# Interface review: a minibinder against ribose 5-phosphate isomerase B

This site asked a helical binder to cover scattered nonpolar side chains while finding hydrogen-bond partners for the amides and exposed backbone between them. The surface joined an N-terminal loop, a nearby tyrosine and the ends of two helices on ribose 5-phosphate isomerase B from an unclassified Actinomycetota bacterium.

Target sequence: MGSVNRLKIGIGSDHAGFCYKEEIKKWLAENGYDVKDYGVFDEKSLLDYKCVKDLAEGVSAKKMYRGIVICGTGVAVSIVANKVKWIRAAVCNDIYTAIKSRQHNDLNILALGSRVVGLGHALEIVQTWLNTGFEGGRHSQRNKYIASLED

The starting minibinder, 82 residues: DLAYQLDHARTDLEAAVALHRINYMVQQLIAAQRRGAPESEIRRYRRDGRRYLAALQRFSRKLGGKDELANKIIRKYREALR

This is the structural model for those sequences.
Amino acid sequence: MGSVNRLKIGIGSDHAGFCYKEEIKKWLAENGYDVKDYGVFDEKSLLDYKCVKDLAEGVSAKKMYRGIVICGTGVAVSIVANKVKWIRAAVCNDIYTAIKSRQHNDLNILALGSRVVGLGHALEIVQTWLNTGFEGGRHSQRNKYIASLED
Amino acid sequence: DLAYQLDHARTDLEAAVALHRINYMVQQLIAAQRRGAPESEIRRYRRDGRRYLAALQRFSRKLGGKDELANKIIRKYREALR
Repeated sequence: MGSVNRLKIGIGSDHAGFCYKEEIKKWLAENGYDVKDYGVFDEKSLLDYKCVKDLAEGVSAKKMYRGIVICGTGVAVSIVANKVKWIRAAVCNDIYTAIKSRQHNDLNILALGSRVVGLGHALEIVQTWLNTGFEGGRHSQRNKYIASLED
Repeated sequence: DLAYQLDHARTDLEAAVALHRINYMVQQLIAAQRRGAPESEIRRYRRDGRRYLAALQRFSRKLGGKDELANKIIRKYREALR
């Protein structure tokens, strides 16, 4: 004994997001997160979206605390993640959206566009998003409606 | 309050969340100091930081000083609050 388990963050990307994924993974490890890399594992992988689905299943099953997915715009990985039950994924290519996605919608998977945001900005988005709480209250009712659409 | 959350965490998950949020707060203090933020802003960060440091030290003692993230945050606060 002597330490607590670290927050587990799943990370994944398609080929376009690969370099950003590697840099974000490095940042997460340096900041004390326990990172699971779902892939892709090089820029040549063509079955990109299975790793995003697997990541989303890990978050849905509470095996991962949260997930981060990257592609060129963030759009495709967000769509894939949202096909998994109980996932709330969105593209947050700016700080304001990242904050509100947490405060209002309890976003559990962050999607980023490697061709939309610079790496420095992406790292600030990740840091902010991971450390912004959900506000609950009336936002819980709205999230319940959104979840009901999966039925 | 993050100090309360750390002191009263009932699970490893709750403790981990509190630790990461406290780490974010020390980074905000350091950034404010580097950019020369208004004194009132720096005083607020430092006041909160003293509470967080005390909670971190209590937490670290309970774990025999072996939690590496807590140790890192404690070192950051000791330097930033100097």

Every structure and binding outcome here came from computation, and none from experiment. Each candidate carried one or more swaps in the binder and was compared with the current lead, initially the starting design.

## The N-terminal loop and the long contact helix

The first candidate, p.Leu63Trp/p.Lys66His/p.Asp67Met, was predicted to destabilize the complex severely. In the binder's loop, Lys66 had rested on target Gly2, while Asp67 had hydrogen-bonded to the backbone of target Gly2 and Val4. Removing the carboxylate and adding a bulky indole nearby may have disturbed this arrangement, but no reliable pose remained to examine.

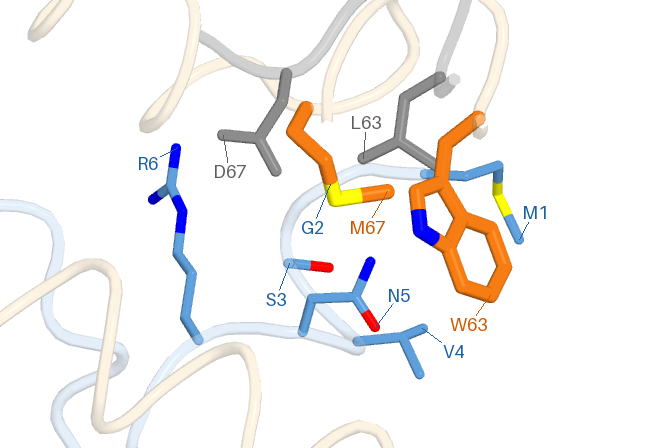
The swaps p.Leu63Trp/p.Asp67Met beside target Met1 through Arg6, with old side chains in gray, new ones in orange and target residues in blue. Here and below, any dashes link polar atoms that lie close in one sampled model; the description keeps to bonds found in a majority of the models.

A large predicted destabilization also followed p.Tyr24Val/p.Lys66Leu/p.Leu69Tyr. Binder Tyr24, on helix 2, had lain against target Gln127 and Asn131, a span that valine would struggle to cover. With two other swaps present and the binding mode uncertain, valine could not be singled out.

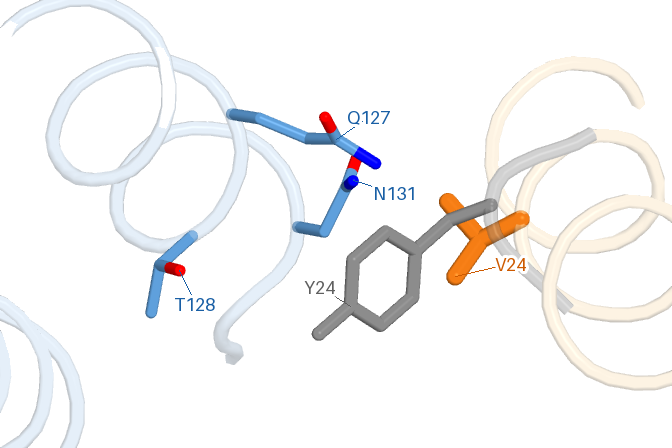
The swap p.Tyr24Val near target Gln127, Thr128 and Asn131.

The combination p.Ala15Lys/p.Val17Ala/p.Arg21Gly was predicted to destabilize the complex greatly. Binder Ala15 had touched target Val4, and binder Val17 had covered target Leu7 and Tyr65. Removing Arg21 eliminated a like charge near target Arg66, but lost nonpolar packing and a glycine within the helix plausibly outweighed any relief. The model could not place this candidate with confidence.

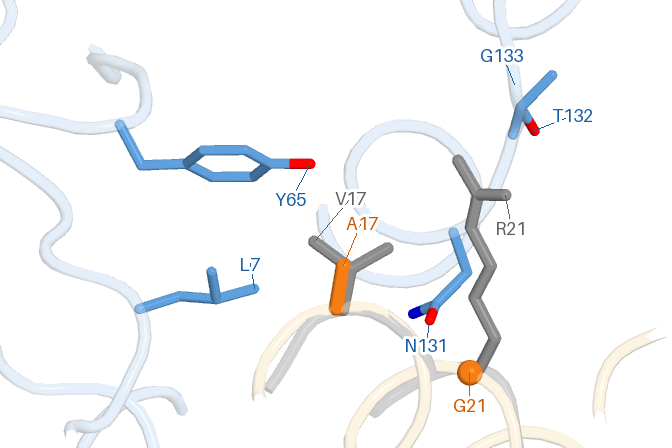
The swaps p.Val17Ala/p.Arg21Gly with target Leu7, Tyr65 and Asn131.

With p.Ala16Val/p.Leu19Asp/p.Leu63Thr, predicted stability again fell steeply. Binder Ala16 had sat against target Leu7, and both leucines had grazed target Val4. The swaps put a branched residue at a close contact and made its surroundings more polar; either could explain the lack of a dependable pose.

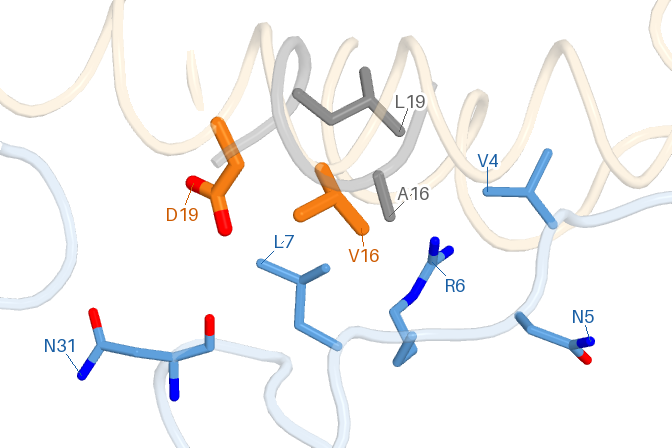
The swaps p.Ala16Val/p.Leu19Asp, overlaid on the earlier pose, near target Val4 and Leu7.

The single swap p.Asp12Tyr was predicted to destabilize the complex profoundly. Binder Asp12 had nestled against target Val4, and the tyrosine variant had no trustworthy placement. The ring may have been too large for this spot, or the target loop may have needed a short polar neighbour.

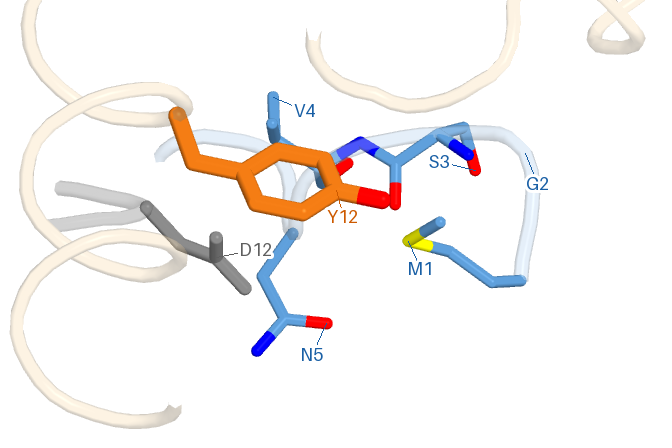
The swap p.Asp12Tyr, overlaid on the earlier pose, beside target Met1 through Asn5.

## Around target Asn31 and Gln127

For p.Leu69Ala, the prediction was a far less stable complex. Binder Leu69, on helix 4, had only brushed target Asn31, so its direct contacts did not explain why the pose became uncertain. Its bulk may have supported the binder's own structure at the edge of the site.

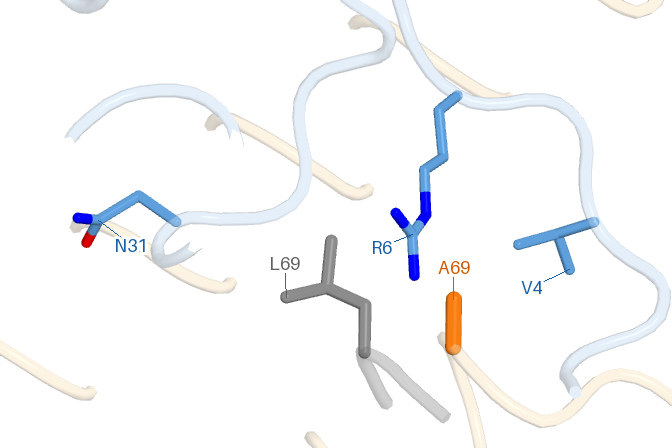
The swap p.Leu69Ala near target Val4, Arg6 and Asn31.

The swap p.Gln27Asn was predicted to stabilize the complex, and this candidate became the current lead. Binder Gln27 had hydrogen-bonded to both target Asn31 and Gln127. Asparagine, one methylene shorter, kept the bond to Gln127, while binder Asn23, a helical turn away, engaged Asn31. Sharing the job between two short amides may have allowed better geometry with less side-chain flexibility to give up.

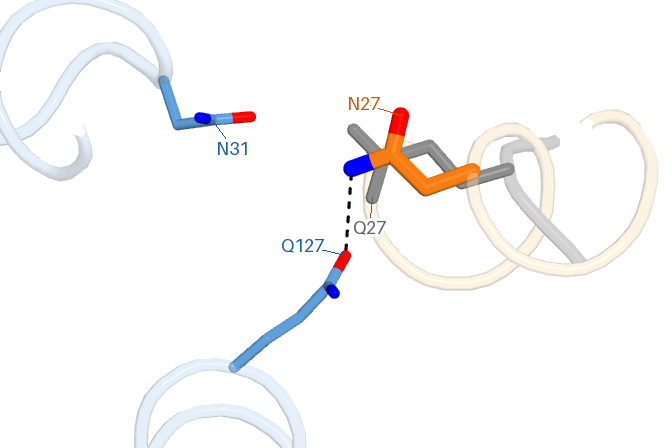
The swap p.Gln27Asn with target Asn31 and Gln127.

On that background, p.Tyr24Leu was predicted to destabilize the complex. Tyrosine had covered target Gln127 and Asn131, whereas leucine lay against target Trp27, Asn31, Leu130 and Asn131. Binder His20 gained backbone hydrogen bonds, but binder Asn23 and Asn27 lost their bonds to the target's amides. The cost may therefore have come from the rearranged polar contacts more than from leucine's own packing.

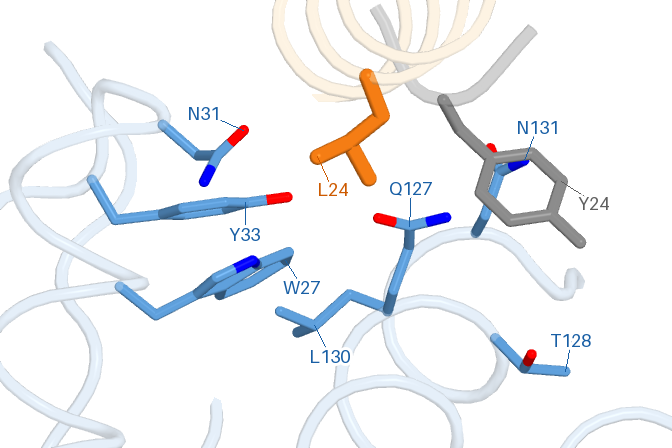
The swap p.Tyr24Leu among target Trp27, Asn31, Gln127, Leu130 and Asn131.

Predicted stability also dropped with p.Lys76Gly. Binder Lys76 had made only glancing contact with target Asn31; glycine made no lasting contact, and the bond between binder Asn27 and target Gln127 disappeared. Because glycine favors helices poorly, a looser helix 4 was a possible indirect cause.

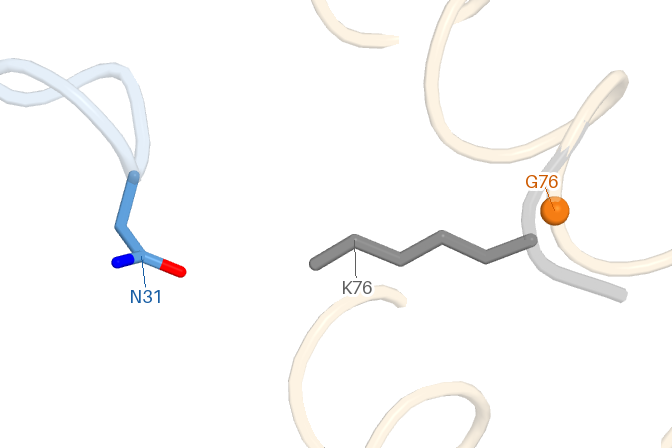
The swap p.Lys76Gly near target Asn31.

## Target Leu7 and the flanking helix ends

The swap p.Ala16Gly was predicted to make the complex less stable. Without its methyl group, binder position 16 scarcely reached target Leu7. Binder Asp12 came away from target Val4, and binder Asp67 traded its contacts with target Gly2 and Ser3 for a hydrogen bond to Asn5. Binder Arg21 also sat near target Arg66 and Arg102. The small methyl apparently helped seat the whole helix.

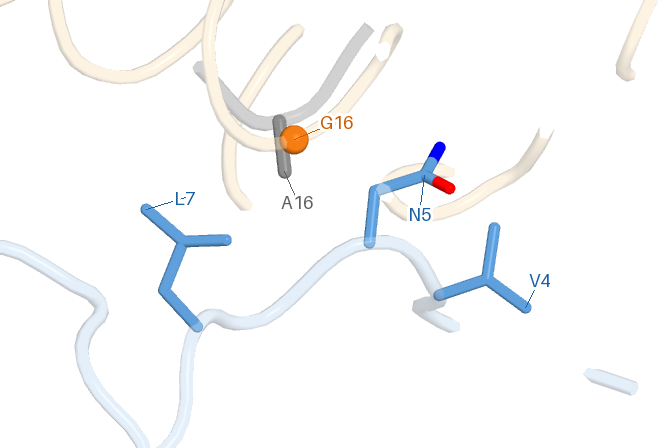
The swap p.Ala16Gly beside target Val4, Asn5 and Leu7.

A much larger predicted destabilization accompanied p.Ala16Leu/p.Arg21Leu/p.Leu63Ile. Binder Leu16 spread across target Asn5, Arg6 and Leu7, while Leu21 still touched target Asn131 but lacked the backbone hydrogen bond seen with arginine. Binder Ile63 lost contact with target Met1, and binder Asp12, Lys66 and Asp67 each lost a contact with the N-terminal loop. The larger residue at 16 may have pushed that loop aside, though this candidate did not isolate it.

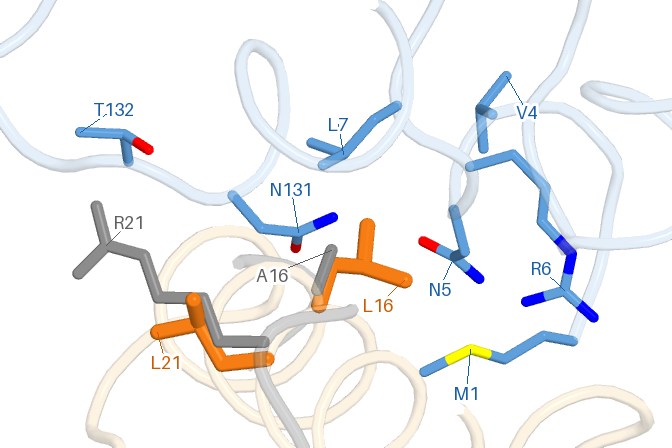
The swaps p.Ala16Leu/p.Arg21Leu with target Asn5, Arg6, Leu7 and Asn131.

The candidate p.Arg10Lys/p.Met25Gln/p.Asn27Gln was predicted to destabilize the complex. Binder positions 10 and 25 had no persistent target contact before or after. Restored Gln27 again bonded to target Asn31 and Gln127, and binder Asn23 lost its bond to Asn31. This mirrored the earlier single swap and supported the preference for the shorter amide.

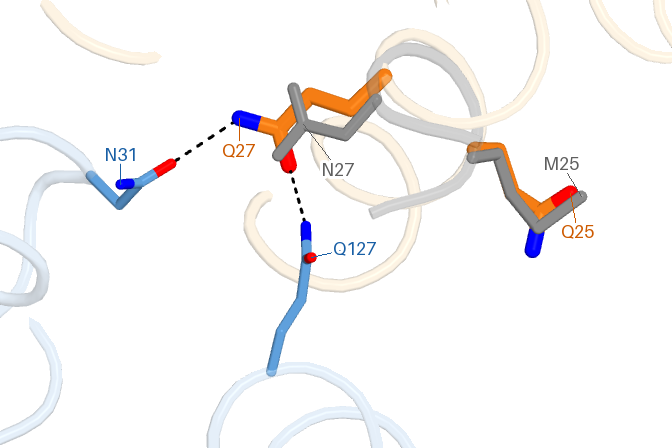
The swaps p.Met25Gln/p.Asn27Gln near target Asn31 and Gln127.

Predicted stability was essentially unchanged by p.Tyr24Trp/p.Gln28His/p.Lys66Asp, which was not carried forward. Binder Trp24 kept tyrosine's contacts and added target Thr128, His28 had no regular partner, and Asp66 still touched target Gly2. The backbone bond to Gly2 passed from binder Asp67 to Leu63, while binder Asn27 lost target Gln127. Gains and losses may have cancelled, but this combination accommodated both a larger ring and a reversed charge.

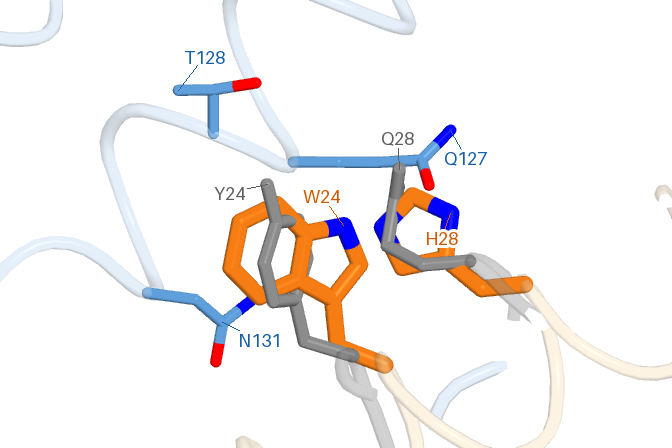
The swaps p.Tyr24Trp/p.Gln28His beside target Gln127, Thr128 and Asn131.

On its own, p.His20Arg was predicted to destabilize the complex drastically. Binder His20 had fitted against target Leu7, Gly32 and Tyr33 while hydrogen-bonding to the backbone of Asn31. Imidazole offers a flat packing face and polar nitrogens in a compact group. Long, charged arginine probably could not do both jobs in that space, and it yielded no convincing pose.

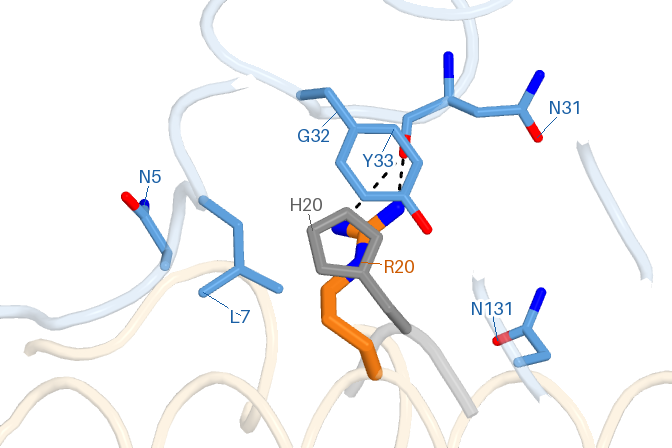
The swap p.His20Arg among target Leu7, Asn31, Gly32 and Tyr33.

The complex was also predicted to be far less stable with p.Leu13Gln/p.Arg21Tyr/p.Asn23Asp. Binder Leu13 had covered target Tyr65, Arg21 had met target Asn131, and Asn23 had bonded to target Asn31. Glutamine made a nonpolar contact polar, and aspartate removed an amide donor. No pose was secure enough to separate these effects from that of the new tyrosine.

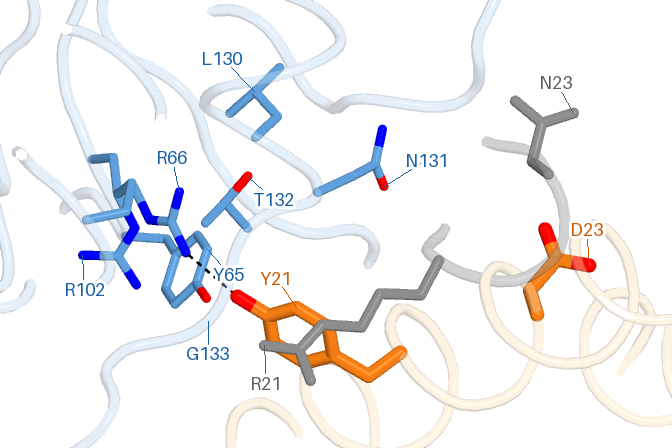
The swaps p.Arg21Tyr/p.Asn23Asp with target Tyr65, Arg66, Arg102 and Asn131.

## The patch around target Val4 and Arg6

The candidate p.Gln33Ala/p.Phe59Leu/p.Leu69Phe was predicted to stabilize the complex and became the current lead. Binder position 69, which had by then settled against target Arg6, reached Asn31 and Gly32 as well once it was phenylalanine. Binder Leu59 touched target Val4 more lightly than Phe59 had, but binder Leu19 now packed there. Binder Asp12 and Leu63 gained contacts with target Asn5 and Gly2, respectively, and position 33 stayed clear of the target. The wider aromatic contact was a plausible contributor, although none of the three swaps was tested alone.

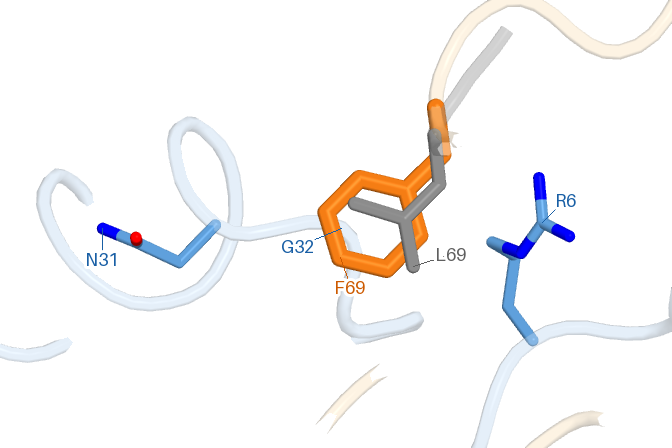
The swap p.Leu69Phe against target Arg6, Asn31 and Gly32.

From this lead, p.Leu19Asp/p.Tyr24Leu/p.Leu59Phe was predicted to destabilize the complex sharply. The binder lost both the tyrosine over target Gln127, Thr128 and Asn131 and the leucine against target Val4, and its placement became unreliable. Putting a carboxylate against valine was a likely penalty, though p.Leu19Asp only ever appeared alongside other swaps.

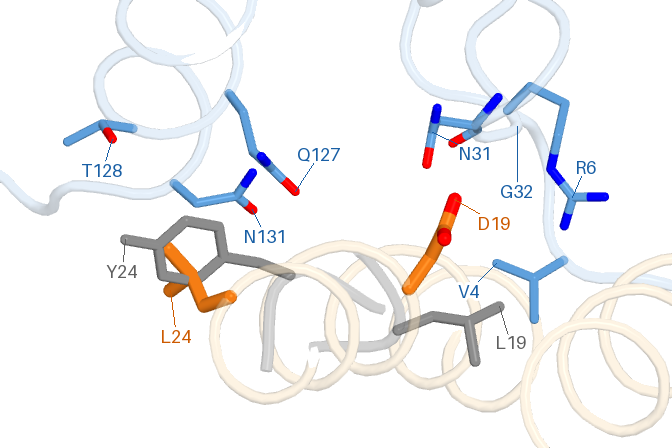
The swaps p.Leu19Asp/p.Tyr24Leu, overlaid on the earlier pose, with target Val4, Gln127 and Asn131.

No appreciable change in stability was predicted for p.Tyr24Leu/p.Leu63Val/p.Lys76Arg, and the current lead was retained. Binder Leu24 shifted toward target Trp27 and Leu130, Val63 kept target Gly2, and Arg76 made no sustained contact. Binder Asp12 lost target Asn5, and binder His20 moved its backbone partner from target Asn31 to Gly32. This time the bonds from binder Asn23 and Asn27 were not among the losses, which may explain why leucine at 24 was tolerated.

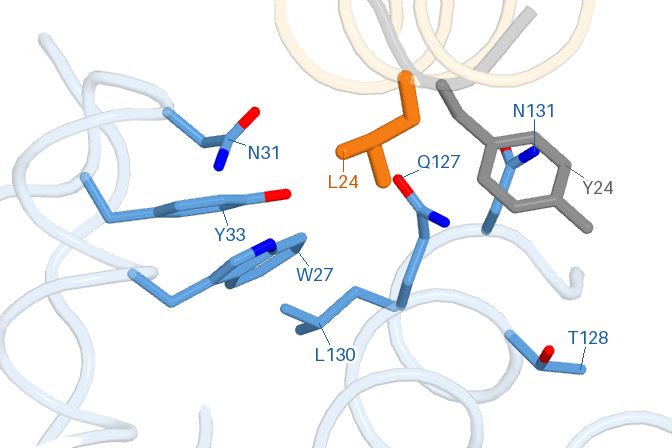
The swap p.Tyr24Leu with target Trp27, Gln127, Leu130 and Asn131.

The swap p.Leu59Ile left predicted stability about level and was not adopted. Both isomers only skimmed target Val4, so the position of the branch seemed to matter little at this peripheral spot on binder helix 3.

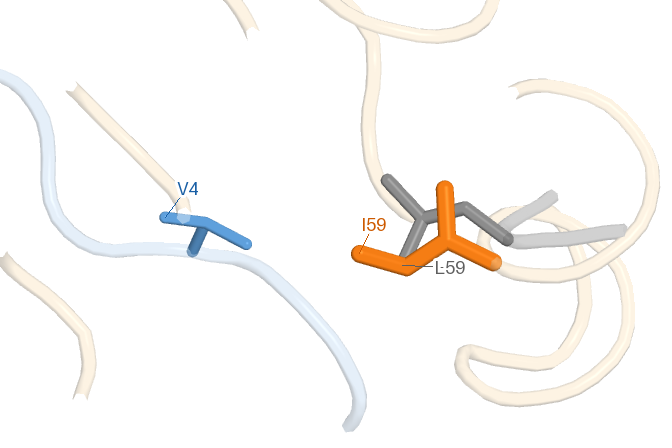
The swap p.Leu59Ile beside target Val4.

## The assembled interface

The best design carried p.Gln27Asn/p.Gln33Ala/p.Phe59Leu/p.Leu69Phe. It was predicted to form a far more stable complex than the starting design, with a confidently modelled interface.

Its sequence: DLAYQLDHARTDLEAAVALHRINYMVNQLIAAARRGAPESEIRRYRRDGRRYLAALQRLSRKLGGKDEFANKIIRKYREALR

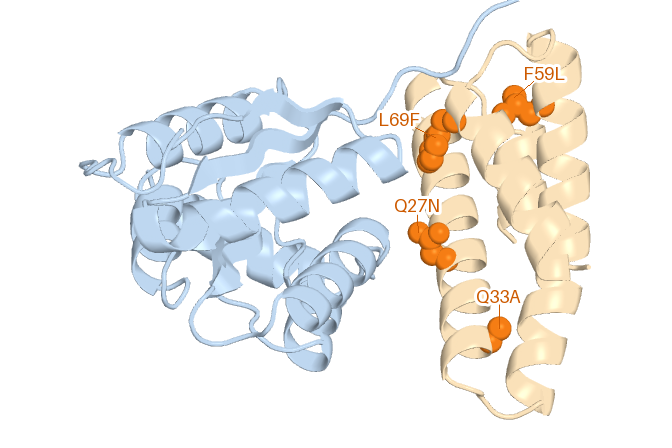
The whole final complex, with the target in pale blue, the binder in pale orange and side chains that differ from the start as orange spheres.

The predictions favored a closely fitted helix 2. At its center, binder His20 packed against target Leu7, Gly32 and Tyr33 and bonded to the backbone of Asn31. Binder Ala16 supplied a methyl group for target Leu7, and nonpolar residues covered target Tyr65 (binder Leu13 and Val17) and Val4 (binder Ala15 and Leu19).

Polar parts of the site were best matched by short polar side chains. Binder Asn23 bonded to target Asn31, and binder Asn27 reached both Asn31 and Gln127 in the final model. Binder Asp12 bonded to target Asn5, while binder Asp67 held the backbone of target Val4 and formed a salt bridge with Arg6. Binder Lys72 added a bond to the backbone of target Glu30.

Larger nonpolar side chains suited binder positions 69 and 24. The best design used phenylalanine and tyrosine there, although tryptophan or leucine at 24 was tolerated in some combinations. Binder positions 59, 63 and 66 also allowed some variation.

In single swaps, the predictions disfavored tyrosine at binder position 12, arginine at 20, alanine at 69 and glycine at 16 or 76, as well as leucine at 24 in the earlier lead. Larger residues at 16 and aspartate at 19 also fared badly, but only in combinations, so the case for avoiding them was less certain.